A nanobody against a loop and strand surface of a Rieske domain

The chemical problem at this site was how to cover a surface where nonpolar side chains, positive charges and backbone polar groups lie close together. Burying a leucine or valine is generally rewarding, but burying a charge or a peptide group without giving it a partner carries a cost. The target was a Rieske domain-containing protein from Actinomycetes, possibly represented by just one domain, and the binder was a nanobody. Every structure, gain, loss and neutral effect described here was estimated by computation, and none was measured.

Target sequence: MPWIRACAGGELEEGDAVVVPSEPPVALFHSDGEYHATADTCTHGQFSLADGFVEEAVVECALHSAKFCLRTGKALTLPATEPLRTFPVRVEDGEVYVEIDDAMIKEPVS

Starting nanobody sequence: EVQLVESGGGLVQAGGSLRLSCVASGISIEDDTLAWYRQPPGNERDWVATIHEGLTYYADSVKGRFTVSRDNAKNTLYLQMNSLEPEDTATYYCWDFDNDIWGQGTLVTVSS

Backbone model:
Amino acid sequence: MPWIRACAGGELEEGDAVVVPSEPPVALFHSDGEYHATADTCTHGQFSLADGFVEEAVVECALHSAKFCLRTGKALTLPATEPLRTFPVRVEDGEVYVEIDDAMIKEPVS
Amino acid sequence: EVQLVESGGGLVQAGGSLRLSCVASGISIEDDTLAWYRQPPGNERDWVATIHEGLTYYADSVKGRFTVSRDNAKNTLYLQMNSLEPEDTATYYCWDFDNDIWGQGTLVTVSS
């Protein structure tokens, strides 16, 4: 399972997120001094969680205000009931990596 | 036969306290993600609090006044409600995210 470089260490500020260009997309979050990676698409609706509110290792989807735990992916409030898939994160040589499936690797189009 | 049964509701004066219980039967709630919701008269159910892996989360309107907790030995979820306001008047429900089940509700009335 490949490790994909998501950003430089320190590039992603507390409370911010970046999308890893996988299929389906993965979001990397920085919260409470830790990095977390989950599926980027809210399980309740097709909305990017990287665009949501992040606080105390919780992401809130902007569309319906469903909240998820970034550590476990579990839904914390309705209307979401299904968890997000989580992905391993590693910081190495000042870079932040996320481990995804081979099948999720998105080929460059151009 | 899986059941969640709330109790502890009643009439209380503003500024008072109540402790609600939600007893589970037919399942263990030990590792479940559990929540309290409330439905004010004539309104939709609103999120109150969630407990997940020993961490607790609260709606802004109840932060600092309400405490959610779990007693695994009694298979029971609790909501300690302090500094109650008339706006807290509602039927309170427990919800189990892992088993997709609601309790029957317990009515809390806060008078001024």

Residues are numbered sequentially along each chain, without an antibody numbering scheme.

In the starting model, the nanobody lay over the target loop running from Arg71 to Thr81 and reached Val58, Lys67 and Cys69 on the strands. Its framework took part directly: Tyr37, Trp102 and the CDR3 residue Trp95 gathered around target Leu78, while Trp47 rested against target Lys67 and Thr77. Binder Tyr37 and Thr50 formed hydrogen bonds to the backbone of Leu78 and Leu76, respectively. His52 in CDR2 lay against target Cys69, Thr72, Lys74 and Leu76, with a hydrogen bond to Thr72. This design served as the initial running best, and each variant was made from and compared with the running best of the moment.

Y57W, in the nanobody's CDR2, was predicted to impair binding severely. The original tyrosine lay against target Val58 and Leu76, bridging a strand and the loop. With tryptophan, the complex could not be modelled reliably. The larger indole may not have fitted where the single ring did, and it also lacked the tyrosine hydroxyl.

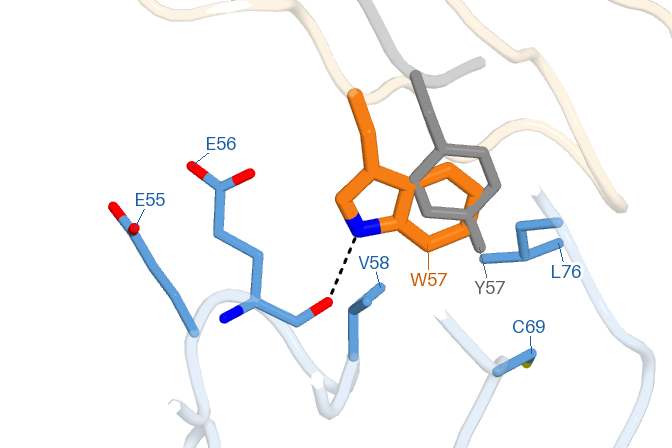
Y57W is shown near target Val58, Cys69 and Leu76, with the old side chain in gray, the new one in orange and target residues in blue. Here and below, any dashes link polar atoms that lie close in one sampled model; only those that persist from model to model count as bonds in the text.

With T33R in CDR1, predicted affinity decreased sharply. Binder Thr33 had been in contact with target Lys74, and the arginine variant had no dependable binding arrangement. A long, positively charged side chain beside a lysine could have caused both crowding and repulsion.

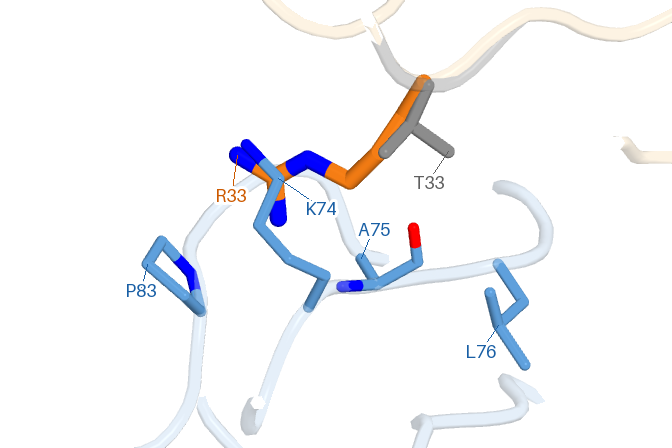
T33R is laid onto the earlier design's pose, with target Lys74, Ala75, Leu76 and Pro83.

The CDR3 replacement D98L was computed to be strongly unfavorable. Binder Asp98 had formed a salt bridge with target Lys74, and without it the placement of the nanobody became uncertain. Leucine is roughly similar in shape to aspartate but offers nothing to an ammonium group, which suggested that the charge mattered.

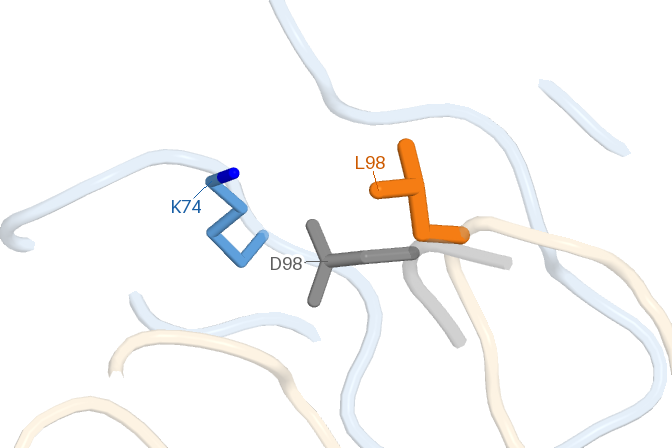
D98L is shown beside target Lys74.

Next door in CDR3, F97W underperformed in silico by a wide margin. Binder Phe97 had stretched along target Ala75, Leu76, Thr77 and Leu78, covering the middle of the loop. Tryptophan yielded no trustworthy complex, perhaps because its fused rings could not settle against the same stretch.

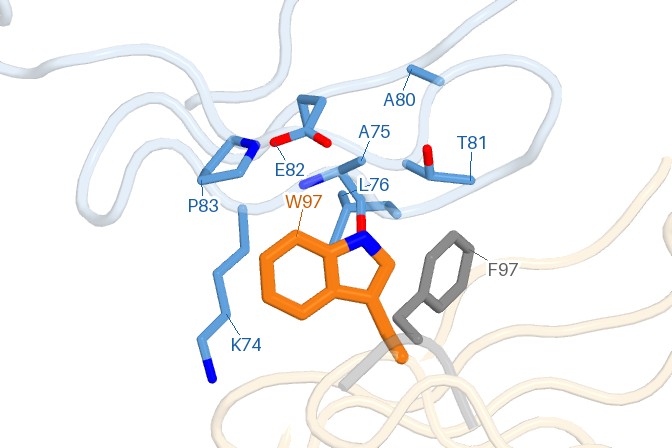
F97W is shown with target Lys74, Ala75, Leu76 and Thr81 among the surrounding residues.

Predicted affinity was much lower for Y57D in CDR2. The replacement removed the ring that had covered target Val58 and Leu76, and no convincing bound structure emerged. A short carboxylate is a poor partner for those nonpolar side chains, and any attraction to target Lys67 nearby apparently did not compensate.

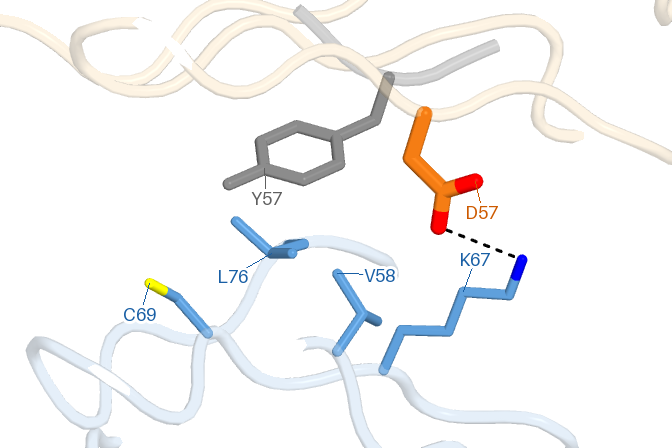
Y57D is shown with target Val58, Lys67, Cys69 and Leu76.

F97I was computed to be unfavorable. The isoleucine still met target Leu76, but the contacts that phenylalanine had made with Ala75, Thr77 and Leu78 were gone. Being hydrophobic therefore seemed insufficient at this position, since a shorter, branched side chain could not reproduce the reach of a flat ring.

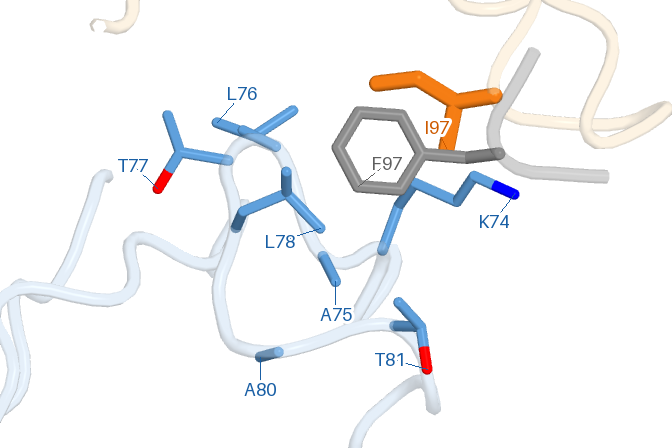
F97I is shown against the target loop, including Ala75, Leu76, Thr77 and Leu78.

F97Y was predicted to impair binding greatly. Although it added only a hydroxyl to the ring that had lain along target Ala75 to Leu78, the complex was no longer well defined. The extra length, or the need to find a hydrogen-bond partner, may have been incompatible with the original position of the ring.

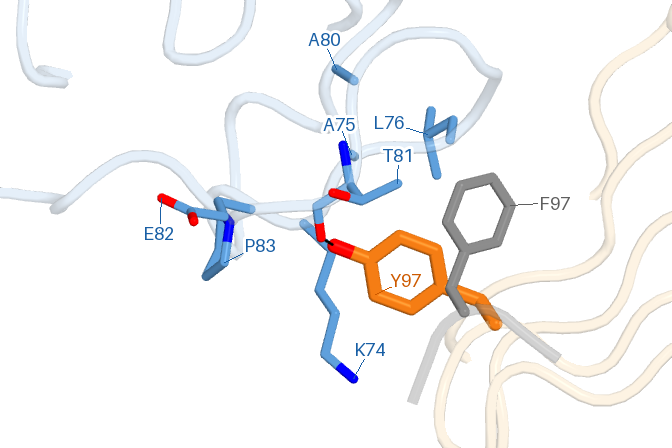
F97Y is shown near target Lys74, Ala75, Leu76 and Thr81.

E53L in CDR2 left predicted affinity essentially unchanged. The glutamate had only grazed target Thr72, and the leucine did the same. In this setting the position appeared too peripheral for the exchange of a charge for a nonpolar group to matter, and the running best retained Glu53.

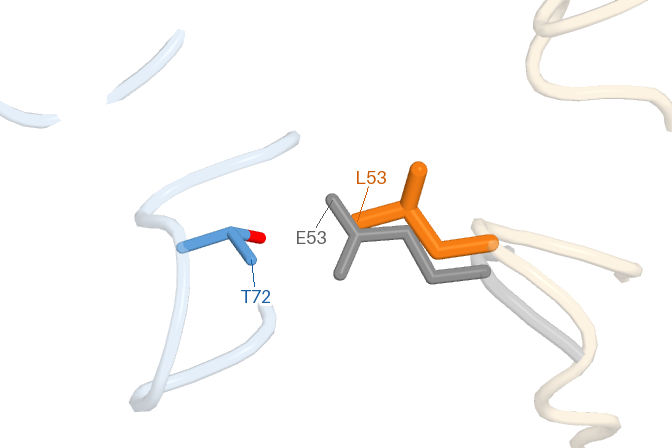
E53L is shown beside target Thr72.

For F97A, predicted affinity decreased steeply. A methyl group replaced the side chain that had spanned target Ala75 to Leu78, and the nanobody could no longer be placed with any certainty. Alanine fared worse than isoleucine, consistent with a need for substantial nonpolar surface against this part of the loop.

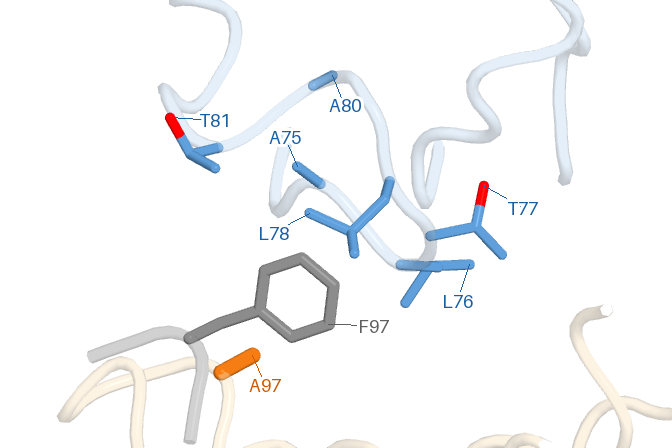
F97A is shown with target Ala75, Leu76, Thr77 and Leu78.

D98S underperformed badly in silico. Serine kept the position small and polar but gave up the salt bridge to target Lys74, and the resulting model was unreliable. A neutral hydroxyl on a shorter side chain was apparently no substitute for the carboxylate.

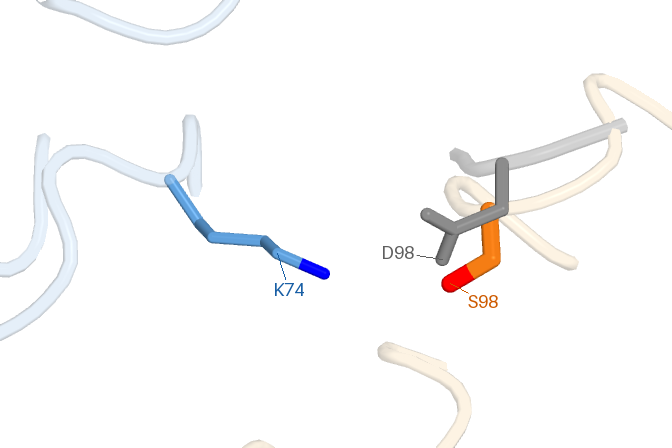
D98S is shown next to target Lys74.

Predicted affinity was also far lower with D98Y. An aromatic ring can in principle interact with a lysine cation, but no credible complex formed once the aspartate's pairing with target Lys74 was removed. Leucine, serine and tyrosine differ widely in size and polarity, so their shared lack of negative charge was the simplest explanation.

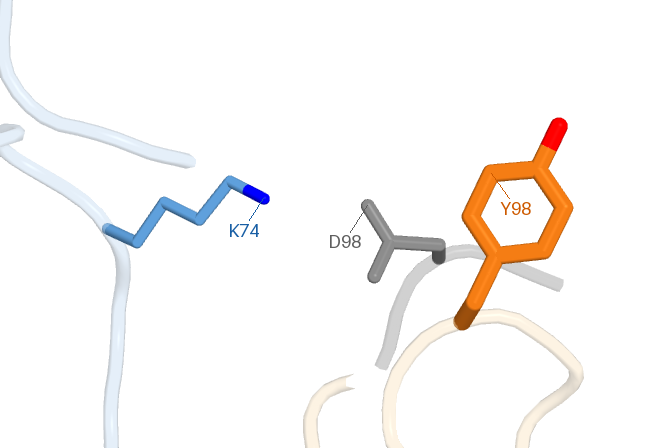
D98Y is shown with target Lys74.

The CDR2 replacement L55D was predicted to improve binding. Binder Leu55 had made only glancing contact with target Arg71, whereas the aspartate formed a salt bridge with it. The gain probably came from turning a nonpolar side chain that contributed little into a complementary partner for the guanidinium group. This variant became the running best, and Asp55 was carried forward.

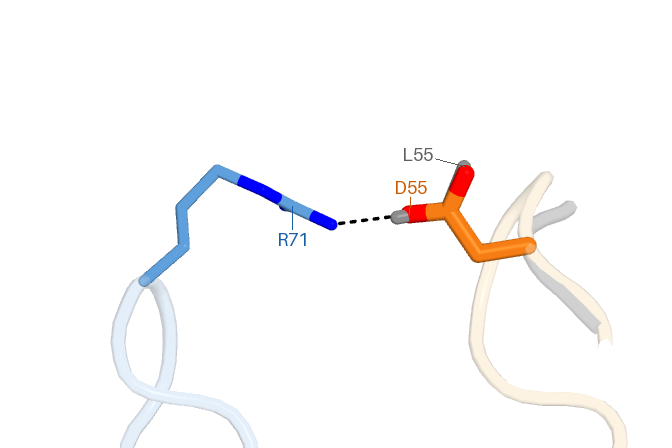
L55D is shown beside target Arg71.

D98S, now made in the Asp55 background, was computed to be highly unfavorable. As before, losing the salt bridge to target Lys74 left the binding mode unresolved. The new charge pair at target Arg71 thus did not appear to make the one at Lys74 dispensable.

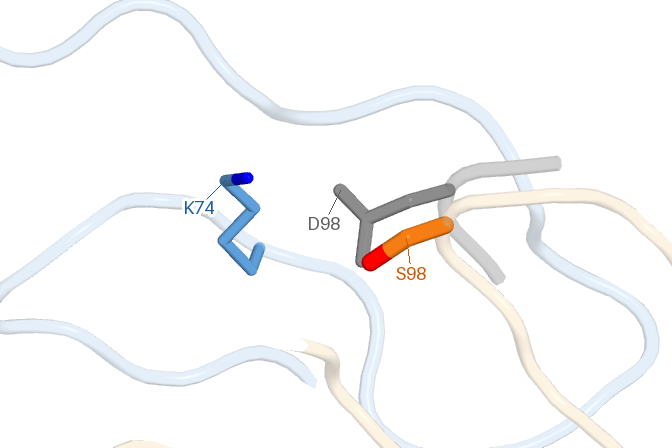
D98S in the Asp55 background is shown with target Lys74.

T50H, in CDR2, brought a large decrease in predicted affinity. Binder Thr50 had both pressed against target Leu76 and hydrogen bonded to its backbone, and histidine gave no dependable model of the complex. An imidazole can form hydrogen bonds too, but it is bulkier and holds its polar atoms farther out, which probably did not suit such a close approach to the main chain.

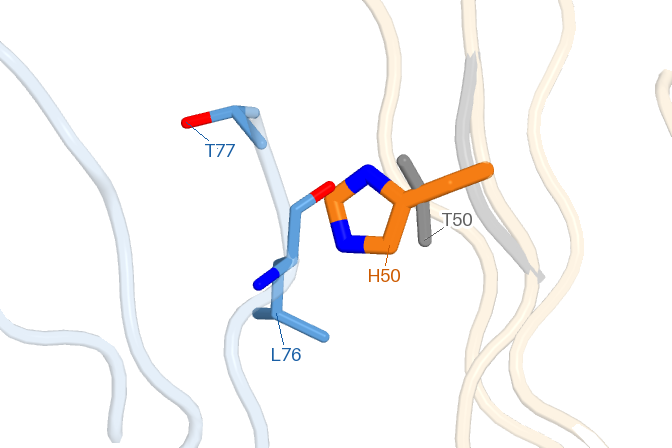
T50H is laid onto the earlier design's pose, with target Leu76 and Thr77.

When F97Y was made with Asp55 present, predicted affinity was lower than for the running best. This time the complex could be interpreted. The tyrosine kept the contact with target Ala75 but left Leu76, Thr77 and Leu78, lying instead against Lys74 and Thr81 and hydrogen bonding to the Thr81 backbone. The hydroxyl had found a partner, but that bond apparently did not repay the loss of nonpolar contact with the leucines.

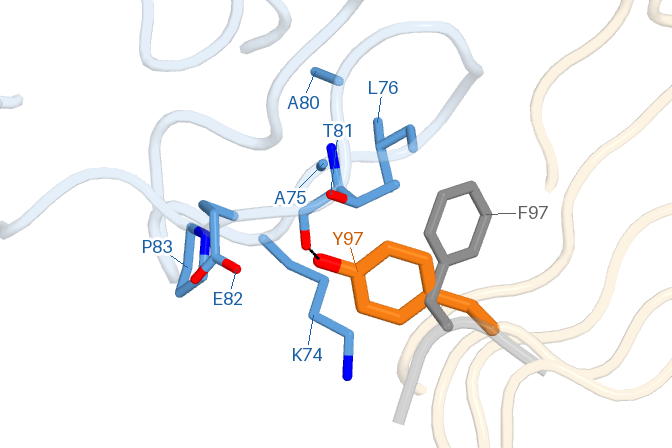
F97Y in the Asp55 background is shown with target Lys74, Ala75, Leu76 and Thr81.

Y57F underperformed markedly in silico. The phenylalanine still covered target Val58 and Leu76, as tyrosine had, although elsewhere binder Phe97 lost its contact with target Leu78. The local contacts did not explain so large a penalty. The hydroxyl may have helped to position the nanobody, but no hydrogen bond from it to the target had been identified.

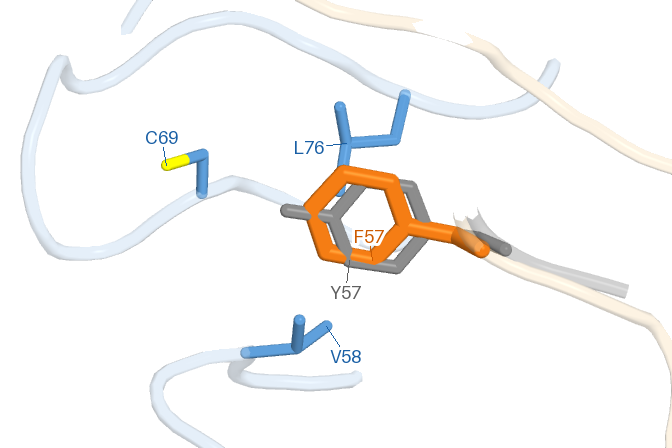
Y57F is shown with target Val58, Cys69 and Leu76.

D100L, in CDR3, outperformed the running best in silico. The aspartate had made no persistent contact with the target, while the leucine settled against target Thr81. Threonine offers a methyl group to a nonpolar neighbor, so the replacement plausibly extended the buried surface at this end of the loop, though removing an unpaired charge may also have helped. Leu100 was kept alongside Asp55.

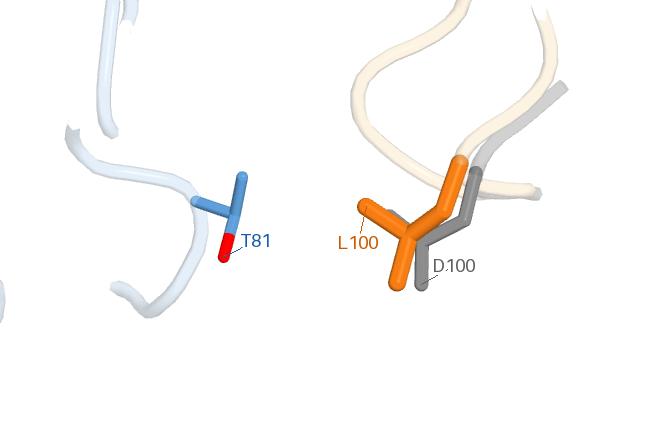
D100L is shown beside target Thr81.

The best design overall combined L55D and D100L. Its predicted affinity was much higher than that of the starting nanobody, and its interface was modelled with confidence. The original contacts were preserved, with additions at both ends of the target loop. Binder Glu53 also formed a salt bridge with target Arg71 in this model, although its contribution in that setting was not tested separately.

Final nanobody sequence: EVQLVESGGGLVQAGGSLRLSCVASGISIEDDTLAWYRQPPGNERDWVATIHEGDTYYADSVKGRFTVSRDNAKNTLYLQMNSLEPEDTATYYCWDFDNLIWGQGTLVTVSS

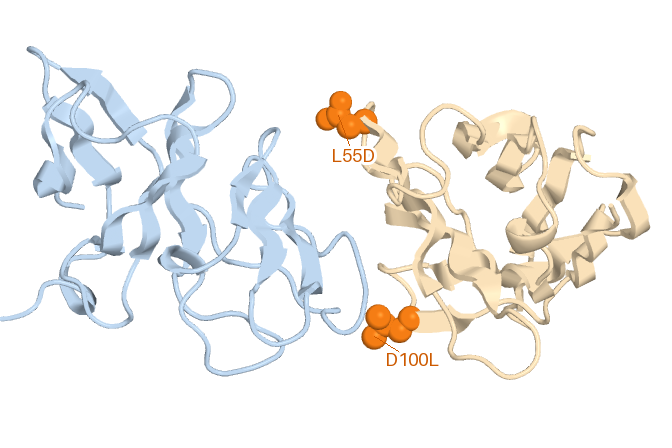
The whole final complex is shown with the target in pale blue, the binder in pale orange and the side chains changed by L55D and D100L as orange spheres.

Taken together, the predictions favored a binder that covered target Leu76 and Leu78 closely and supplied carboxylates to the basic residues beside them. They favored phenylalanine at binder position 97 along the loop, tyrosine at 57 over target Val58 and Leu76, and a compact threonine at 50 against the Leu76 backbone. Aspartate was preferred at 98 for target Lys74 and at 55 for Arg71, and leucine at 100 for Thr81. Binder Tyr37, Trp47, His52, Trp95 and Trp102 also formed part of the interface, but were never varied.

The computed results argued against neutralizing Asp98, placing arginine at 33 beside target Lys74, or enlarging Thr50. They also discouraged changing the rings at 57 and 97, even by a single hydroxyl. The predicted gains came at the rim, where side chains that had been doing little were matched to the chemistry of the target residue facing them.